# Editing a minibinder against a PsbP-related protein

The target is a PsbP-related protein from Mesonia, possibly a single domain of it.

Target sequence: MKYPFLILFIILCVSCNNSDLKTIENENFSISYPESLKREESGENNTLFKLTPKNPGENRNYIESINLVTRDYPDMSLKQAAQKLKKEVNRVGVITDFKEIDFGNSNGYRLEFKIIFDEGMRRYIQDYYKNGDRVYILTFASQESIYPEIYEEMNTVLKSFRLK

Starting binder: MSEEEKKLFMMGIKMMIILMRFGIDPKDALEFVYKKLGKKNKEVANDFLDYYPNKLLDLADDLEDELDDFDDEDDE

Backbone model:
Amino acid sequence: MKYPFLILFIILCVSCNNSDLKTIENENFSISYPESLKREESGENNTLFKLTPKNPGENRNYIESINLVTRDYPDMSLKQAAQKLKKEVNRVGVITDFKEIDFGNSNGYRLEFKIIFDEGMRRYIQDYYKNGDRVYILTFASQESIYPEIYEEMNTVLKSFRLK
Amino acid sequence: MSEEEKKLFMMGIKMMIILMRFGIDPKDALEFVYKKLGKKNKEVANDFLDYYPNKLLDLADDLEDELDDFDDEDDE
Repeated sequence: MKYPFLILFIILCVSCNNSDLKTIENENFSISYPESLKREESGENNTLFKLTPKNPGENRNYIESINLVTRDYPDMSLKQAAQKLKKEVNRVGVITDFKEIDFGNSNGYRLEFKIIFDEGMRRYIQDYYKNGDRVYILTFASQESIYPEIYEEMNTVLKSFRLK
Repeated sequence: MSEEEKKLFMMGIKMMIILMRFGIDPKDALEFVYKKLGKKNKEVANDFLDYYPNKLLDLADDLEDELDDFDDEDDE
């Protein structure tokens, strides 16, 4: 009788996968990330957390990261707040995409853009979520040249974000 | 400072605040803003460089409200 054992094995494998992730969790949100990333211990100005690789790759003039900040947008919808944030980004970078997202969480918006620095171009993804007046701004930043190689792993981290 | 120079300087402050509030490293943000301003007016860019480093962080909330009003006028 292999089918009962196989069903139990599938359930156990799902549980084991969760044990390899680290979690940042409080009363307002959670996010899960792999052991290949670390929290910055110094605390960043205005960030709730910042994640960086434990072992950055060699061809880096900029170390990729994921961070979280908040801003209050009273008396407006998430869409209105996201459009205002898009307008701000347009003053410093080039927008490449703007769309509504749903990763099994609340509805959100994703803005994709590039900023040209002297050292080279950097690629950004910002995911916006709103709880009450507060907008959570989740940012992935990467050196342009490595973005295709690290996108899937970092996007998995972004998609794990949960408002509580 | 002329009116055009004042507008350019204030645009630099707005860009700096935007970048830093997104968690971009202050050194990287300053280099970006300095380069952007310098393409238009090197004297304004140099004046902006003297205004950094820590003054902008201390004034961010108050200046953000004023700069948001200024930015909305550009849209209108």

All structures and outcomes here are computed predictions, untested by experiment.

## I18V+L57F+D74E

The starting binder is the first reference, and its placement on the target is uncertain. Is editing its first helix, fourth helix and tail with I18V+L57F+D74E expected to keep, gain or lose binding?

Result: Likely to keep it. Placement remains uncertain, and the reference stays.

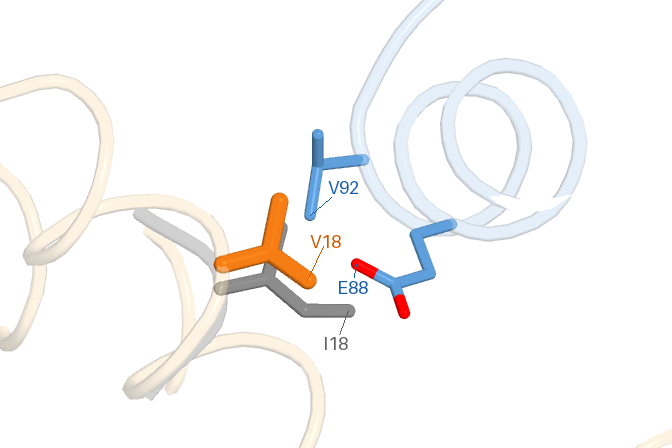
I18V near target E88 and V92, with the old side chain gray, the new one orange and target residues blue. Dashes in these pictures mark polar contacts in a single prediction; the text goes by what most predictions agree on, which may be fewer bonds.

## M20L

Binder M20, in the first helix, has no reliable contacts. Is M20L tolerated without loss of predicted affinity?

Result: Yes, with little change. This hydrophobic swap leaves the pose unresolved and is not retained.

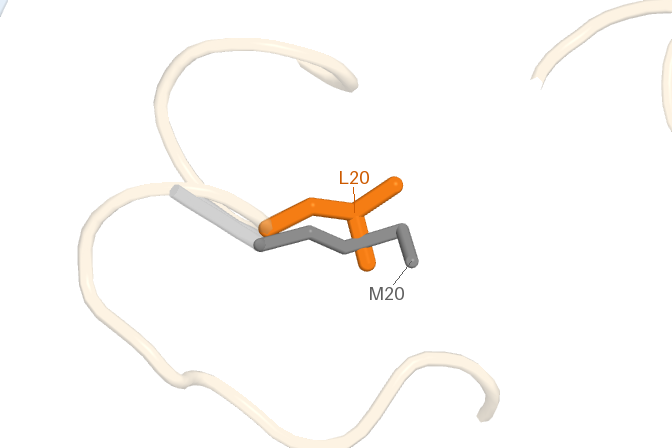
M20L, with no target residue close enough to draw.

## L57N+E64Y+D75S

Binder L57 and E64, in the fourth helix, and D75, in the tail, have no established partners. Does L57N+E64Y+D75S enhance predicted affinity, reduce it or leave it alone?

Result: Neutral. No dependable interface emerges, so the reference stands.

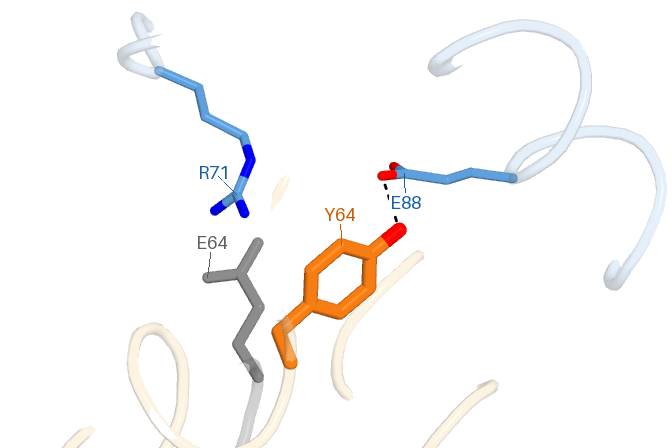
E64Y near target R71 and E88.

## E64R

E64R reverses a charge in the binder's fourth helix, where contacts are unknown. Would you keep this design or drop it?

Result: Either way; predicted binding hardly shifts. The pose is still doubtful, and E64 stays.

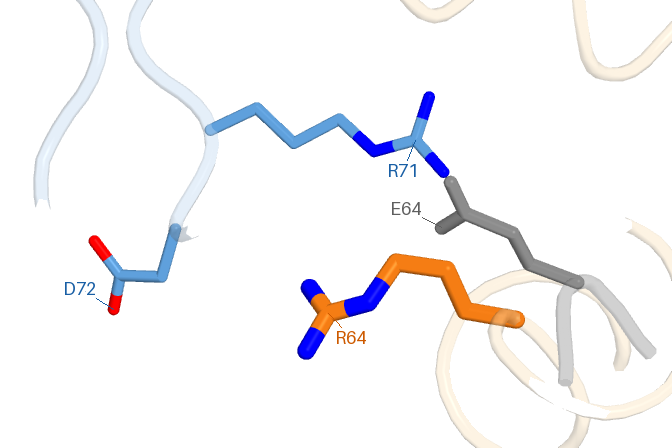
E64R near target R71 and D72.

## K35H

Binder K35, in the second helix, has no trustworthy contacts. Is K35H predicted to bind more strongly?

Result: No, it appears comparable. Docking remains uncertain, and the edit is set aside.

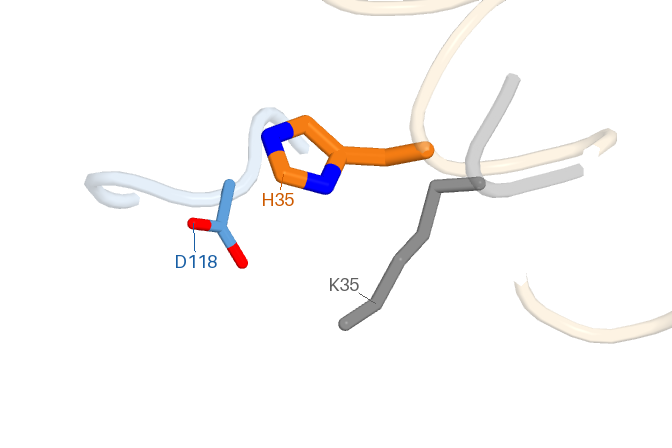
K35H near target D118.

## F22Y+G23H+F32L

Binder F22 (first helix), G23 (the following loop) and F32 (second helix) have no settled partners. What is F22Y+G23H+F32L expected to do to binding?

Result: Likely to weaken it, so the design is dropped. Neither pose is reliable enough to explain why.

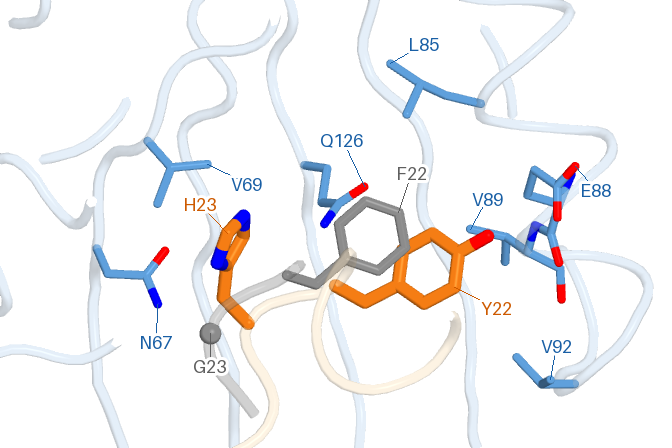
F22Y+G23H near target N67, V69, L85, E88, V89, V92 and Q126.

## D68G

Binder D68 follows the fourth helix, with no known contacts. Is D68G tolerated without loss of predicted affinity?

Result: Yes, affinity looks about the same. The pose stays unresolved and the reference unchanged.

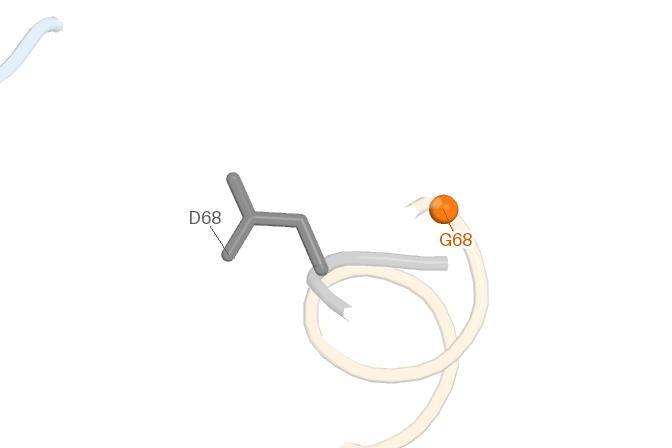
D68G, with the old binder laid onto the new pose and no target residue close enough to draw.

## F22I

F22I replaces an aromatic ring, whose contacts are uncertain, in the binder's first helix. How would you classify its predicted effect?

Result: Affinity-enhancing, and this becomes the reference. A credible pose appears, with I22 against target V89 and its backbone hydrogen-bonded to target Q126. A compact, branched side chain may fit this hydrophobic spot better than a ring.

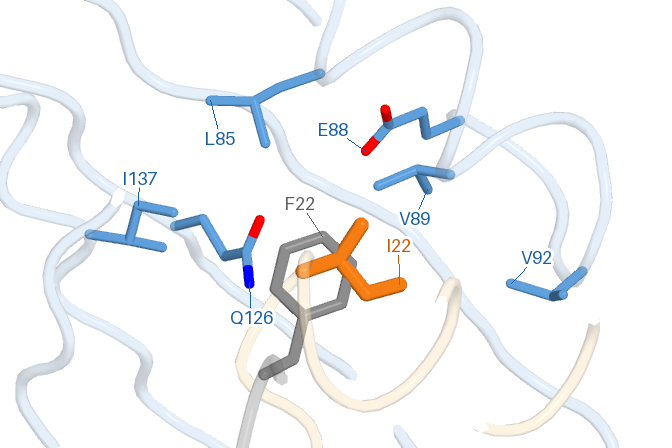
F22I near target L85, E88, V89, V92, Q126 and I137.

## K35Y

Binder K35 now rests against target D118 and forms a salt bridge with it. Would you keep K35Y or drop it?

Result: Keep it; predicted binding improves greatly, making this the reference. Y35 lies against target F117 and D118. Binder I22, I24 and E31 also gain contact with target E88, F113 and F117, respectively. Covering F117 with a large ring probably outweighs the lost salt bridge. Histidine did not help here, but was tried before the pose settled.

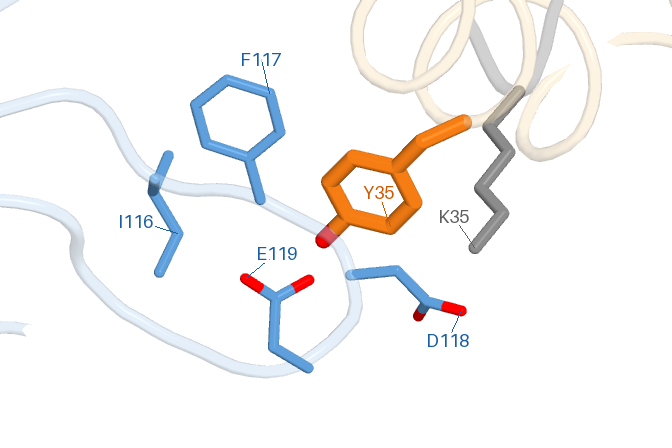
K35Y near target I116, F117, D118 and E119.

## F32H

Binder F32 nestles against target V92, I115 and F117. Is F32H predicted to bind more strongly?

Result: No, it appears comparable, and F32 stays. H32 leaves target V92 but touches I115, I116 and F117, hydrogen-bonding to the I116 backbone. That bond may offset the ring's reduced hydrophobicity.

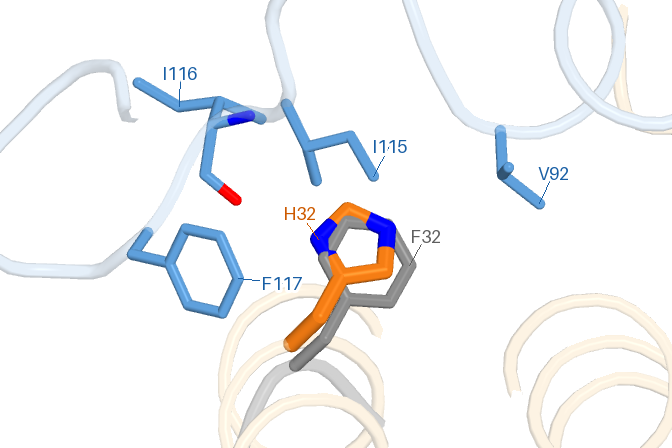
F32H near target V92, I115, I116 and F117.

## D28G

Binder D28, in the second helix, touches and hydrogen-bonds to target Y62 and pairs with target R122. Is D28G expected to keep, gain or lose binding?

Result: Likely to lose a great deal, so it is dropped. G28 only grazes target F117 and R122. Binder D25 takes over hydrogen bonding to Y62 but gives up target K50. Losing the carboxylate probably hurts, and glycine may also loosen the helix.

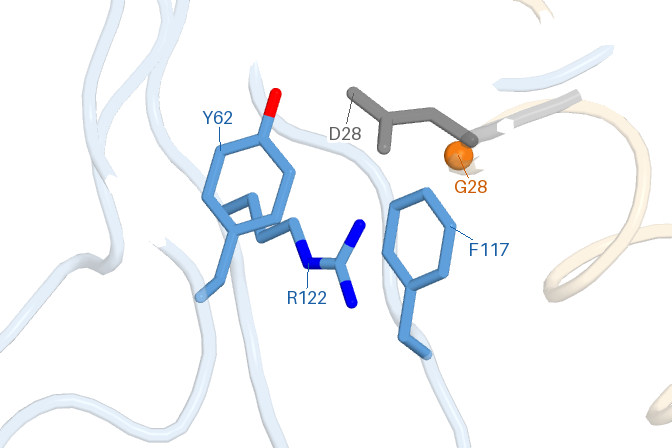
D28G near target Y62, F117 and R122.

## R21D+D25P+D28Q

Binder R21, in the first helix, pairs with target E88 while lying against the like-charged R71. Binder loop residue D25 pairs with target K50, and D28 holds target Y62 and R122. Is R21D+D25P+D28Q tolerated without loss of predicted affinity?

Result: No, affinity falls sharply and the pose becomes unreliable. The design is discarded. Removing these salt bridges together is a plausible cause, but no single edit can be blamed.

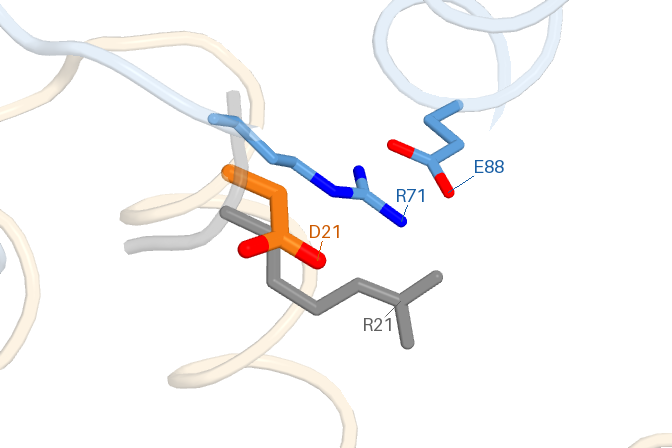
R21D near target R71 and E88, with the variant laid onto the earlier pose.

## R21Q+I24T+Y35L

Binder R21 contacts target R71 and E88, loop residue I24 contacts target F113 and Y124, and Y35 covers target F117 and D118. How would you classify the predicted effect of R21Q+I24T+Y35L?

Result: Strongly affinity-reducing, so the reference stands. The binder shifts: Q21 hydrogen-bonds to target R71, T24 moves to F117, and L35 retains only D118. The lost salt bridge and lost contacts with aromatic rings may both contribute.

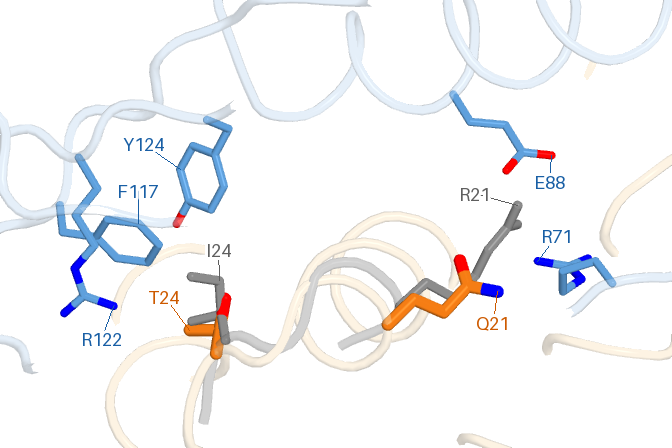
R21Q+I24T near target R71, E88, F117, R122 and Y124, with the old binder laid onto the new pose.

## D72N

Binder D72, in the tail, makes no lasting target contact. Would you keep D72N or drop it?

Result: Either way; predicted binding barely moves, probably because N72 is equally unengaged. D72 stays.

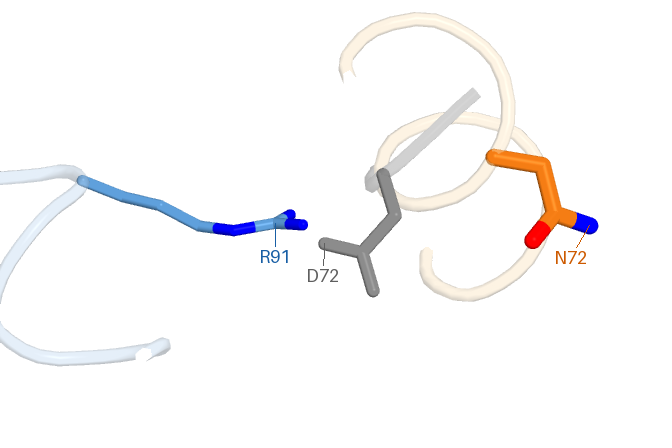
D72N near target R91.

## I24L+D25P+L57D

Binder I24 touches target F113 and Y124, D25 pairs with target K50, and L57 has no steady partner. Is I24L+D25P+L57D predicted to bind more strongly?

Result: Yes, and all three edits enter the reference. L24 keeps target Y124, P25 merely brushes K50 and N67, and D57 stays unengaged. Binder M20 gains a backbone hydrogen bond to target R71, while binder R21's side chain stops crowding that arginine. A stiffer loop and less repulsion may help, though no edit can be credited alone.

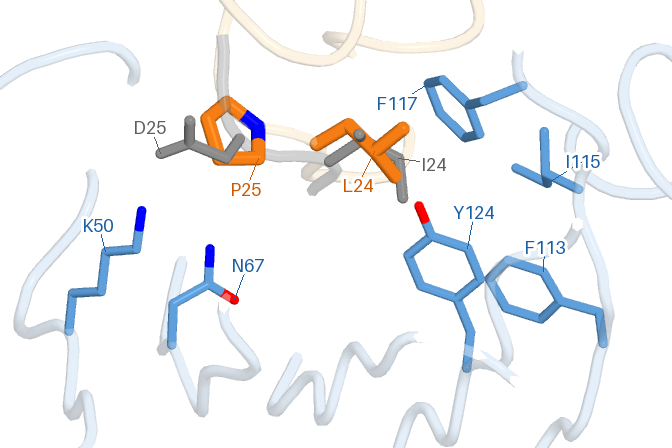
I24L+D25P near target K50, N67, F113, I115, F117 and Y124.

## E31K

Binder E31, in the second helix, lies against target F117 and pairs with R122. What is E31K expected to do to binding?

Result: Likely to weaken it greatly, so E31 stays. K31 keeps target F117 and pairs with E119, but brings positive charge near R122. Binder M20 and R21 lose their backbone bonds to target R71, and R21 loses its salt bridge to E88. Repulsion from R122 may unsettle the wider interface.

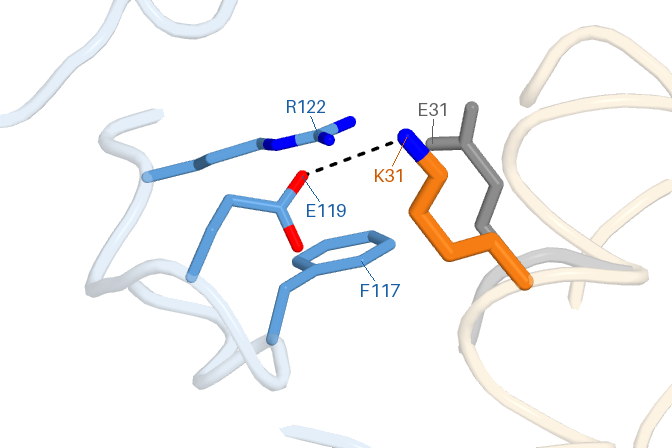
E31K near target F117, E119 and R122.

## I18V

Binder I18, in the first helix, touches target E88 and R91. Is I18V tolerated without loss of predicted affinity?

Result: Yes, with little change, and the reference stays. The shorter V18 keeps only E88, while binder L67 and F70 reach target R91, perhaps compensating.

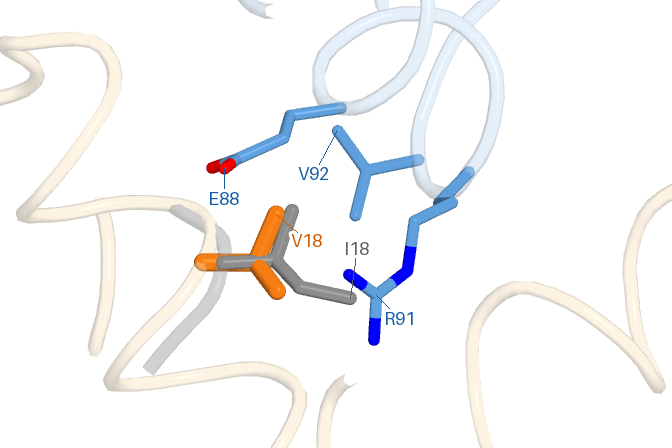
I18V near target E88, R91 and V92.

## I18T+D28A+F32H

Binder I18 touches target E88 and R91, D28 holds target Y62 and R122, and F32 meets target V92, I115 and F117. How would you classify the predicted effect of I18T+D28A+F32H?

Result: Affinity-reducing, so it is dropped. T18 touches target E88 and V92, H32 again bonds to the I116 backbone, and A28 scarcely reaches F117 and R122. Binder R21 also loses its salt bridge. D28A is the likeliest cause, given the earlier D28G and F32H outcomes, but I18T is untested alone.

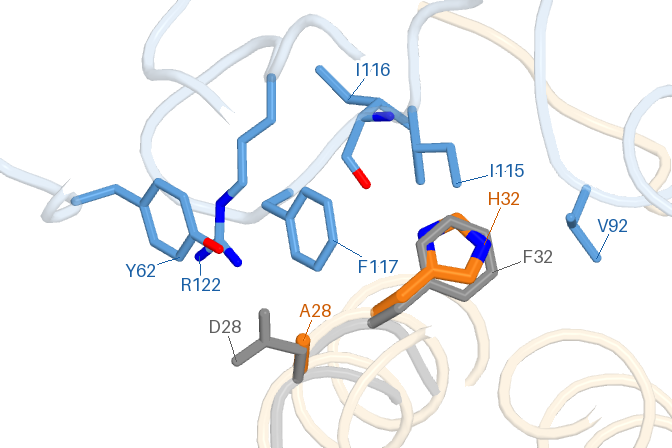
D28A+F32H near target Y62, V92, I115, I116, F117 and R122.

## L8I+F32H+D58S

Binder L8 (first helix) and D58 (fourth helix) have no steady partners, while F32 meets target V92, I115 and F117. Would you keep L8I+F32H+D58S or drop it?

Result: Either way; predicted binding is similar, and the reference stays. I8 and S58 remain unengaged, and H32 repeats its backbone bond to target I116. Binder D28 loses its salt bridge to target R122, suggesting that its hold on Y62 accounts for part of its value.

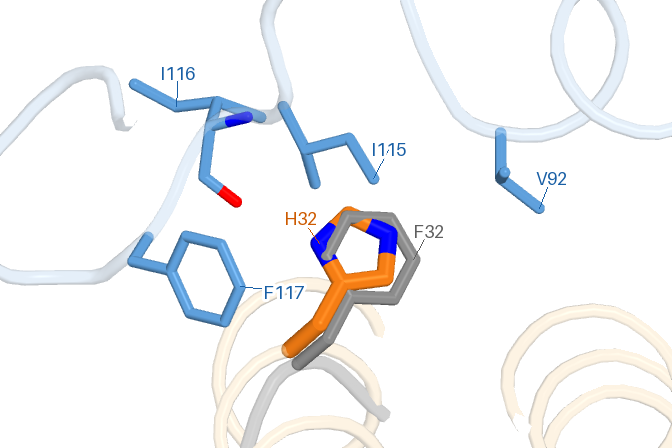
F32H near target V92, I115, I116 and F117.

## The overall best design

The best design carries F22I+I24L+D25P+K35Y+L57D. It is predicted to bind far better than the start, with a confidently modelled interface.

Final binder: MSEEEKKLFMMGIKMMIILMRIGLPPKDALEFVYYKLGKKNKEVANDFLDYYPNKLDDLADDLEDELDDFDDEDDE

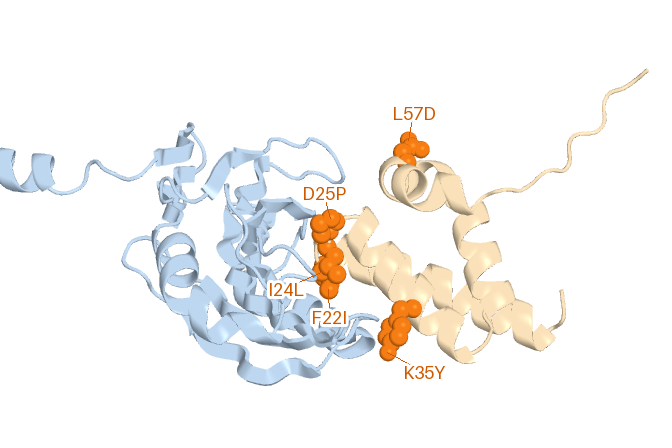
The final complex, with the target pale blue, the binder pale orange and side chains that differ from the start as orange spheres.

## What this target wants from a binder

The predictions favor an interface built from the binder's first two helices and their connecting loop. They prefer branched, hydrophobic isoleucine at 22 against target V89, and tyrosine at 35 over target F117. Binder 24 supplies a hydrophobic contact with target Y124, and proline at 25 works alongside L24 and D57. Position 32 accepts phenylalanine or histidine, and 18 accepts isoleucine or valine.

They also favor acidic side chains at binder 28 and 31, facing target R122, with D28 hydrogen-bonding to Y62. Binder R21 pairs with target E88, although its value is never tested alone, and the backbone at 20–22 bonds to target N45, R71 and Q126.

The modelled outcomes argue against stripping the carboxylate from 28, placing positive charge at 31, or changing 21 together with other interface residues. Edits confined to the fourth helix and tail make little predicted difference.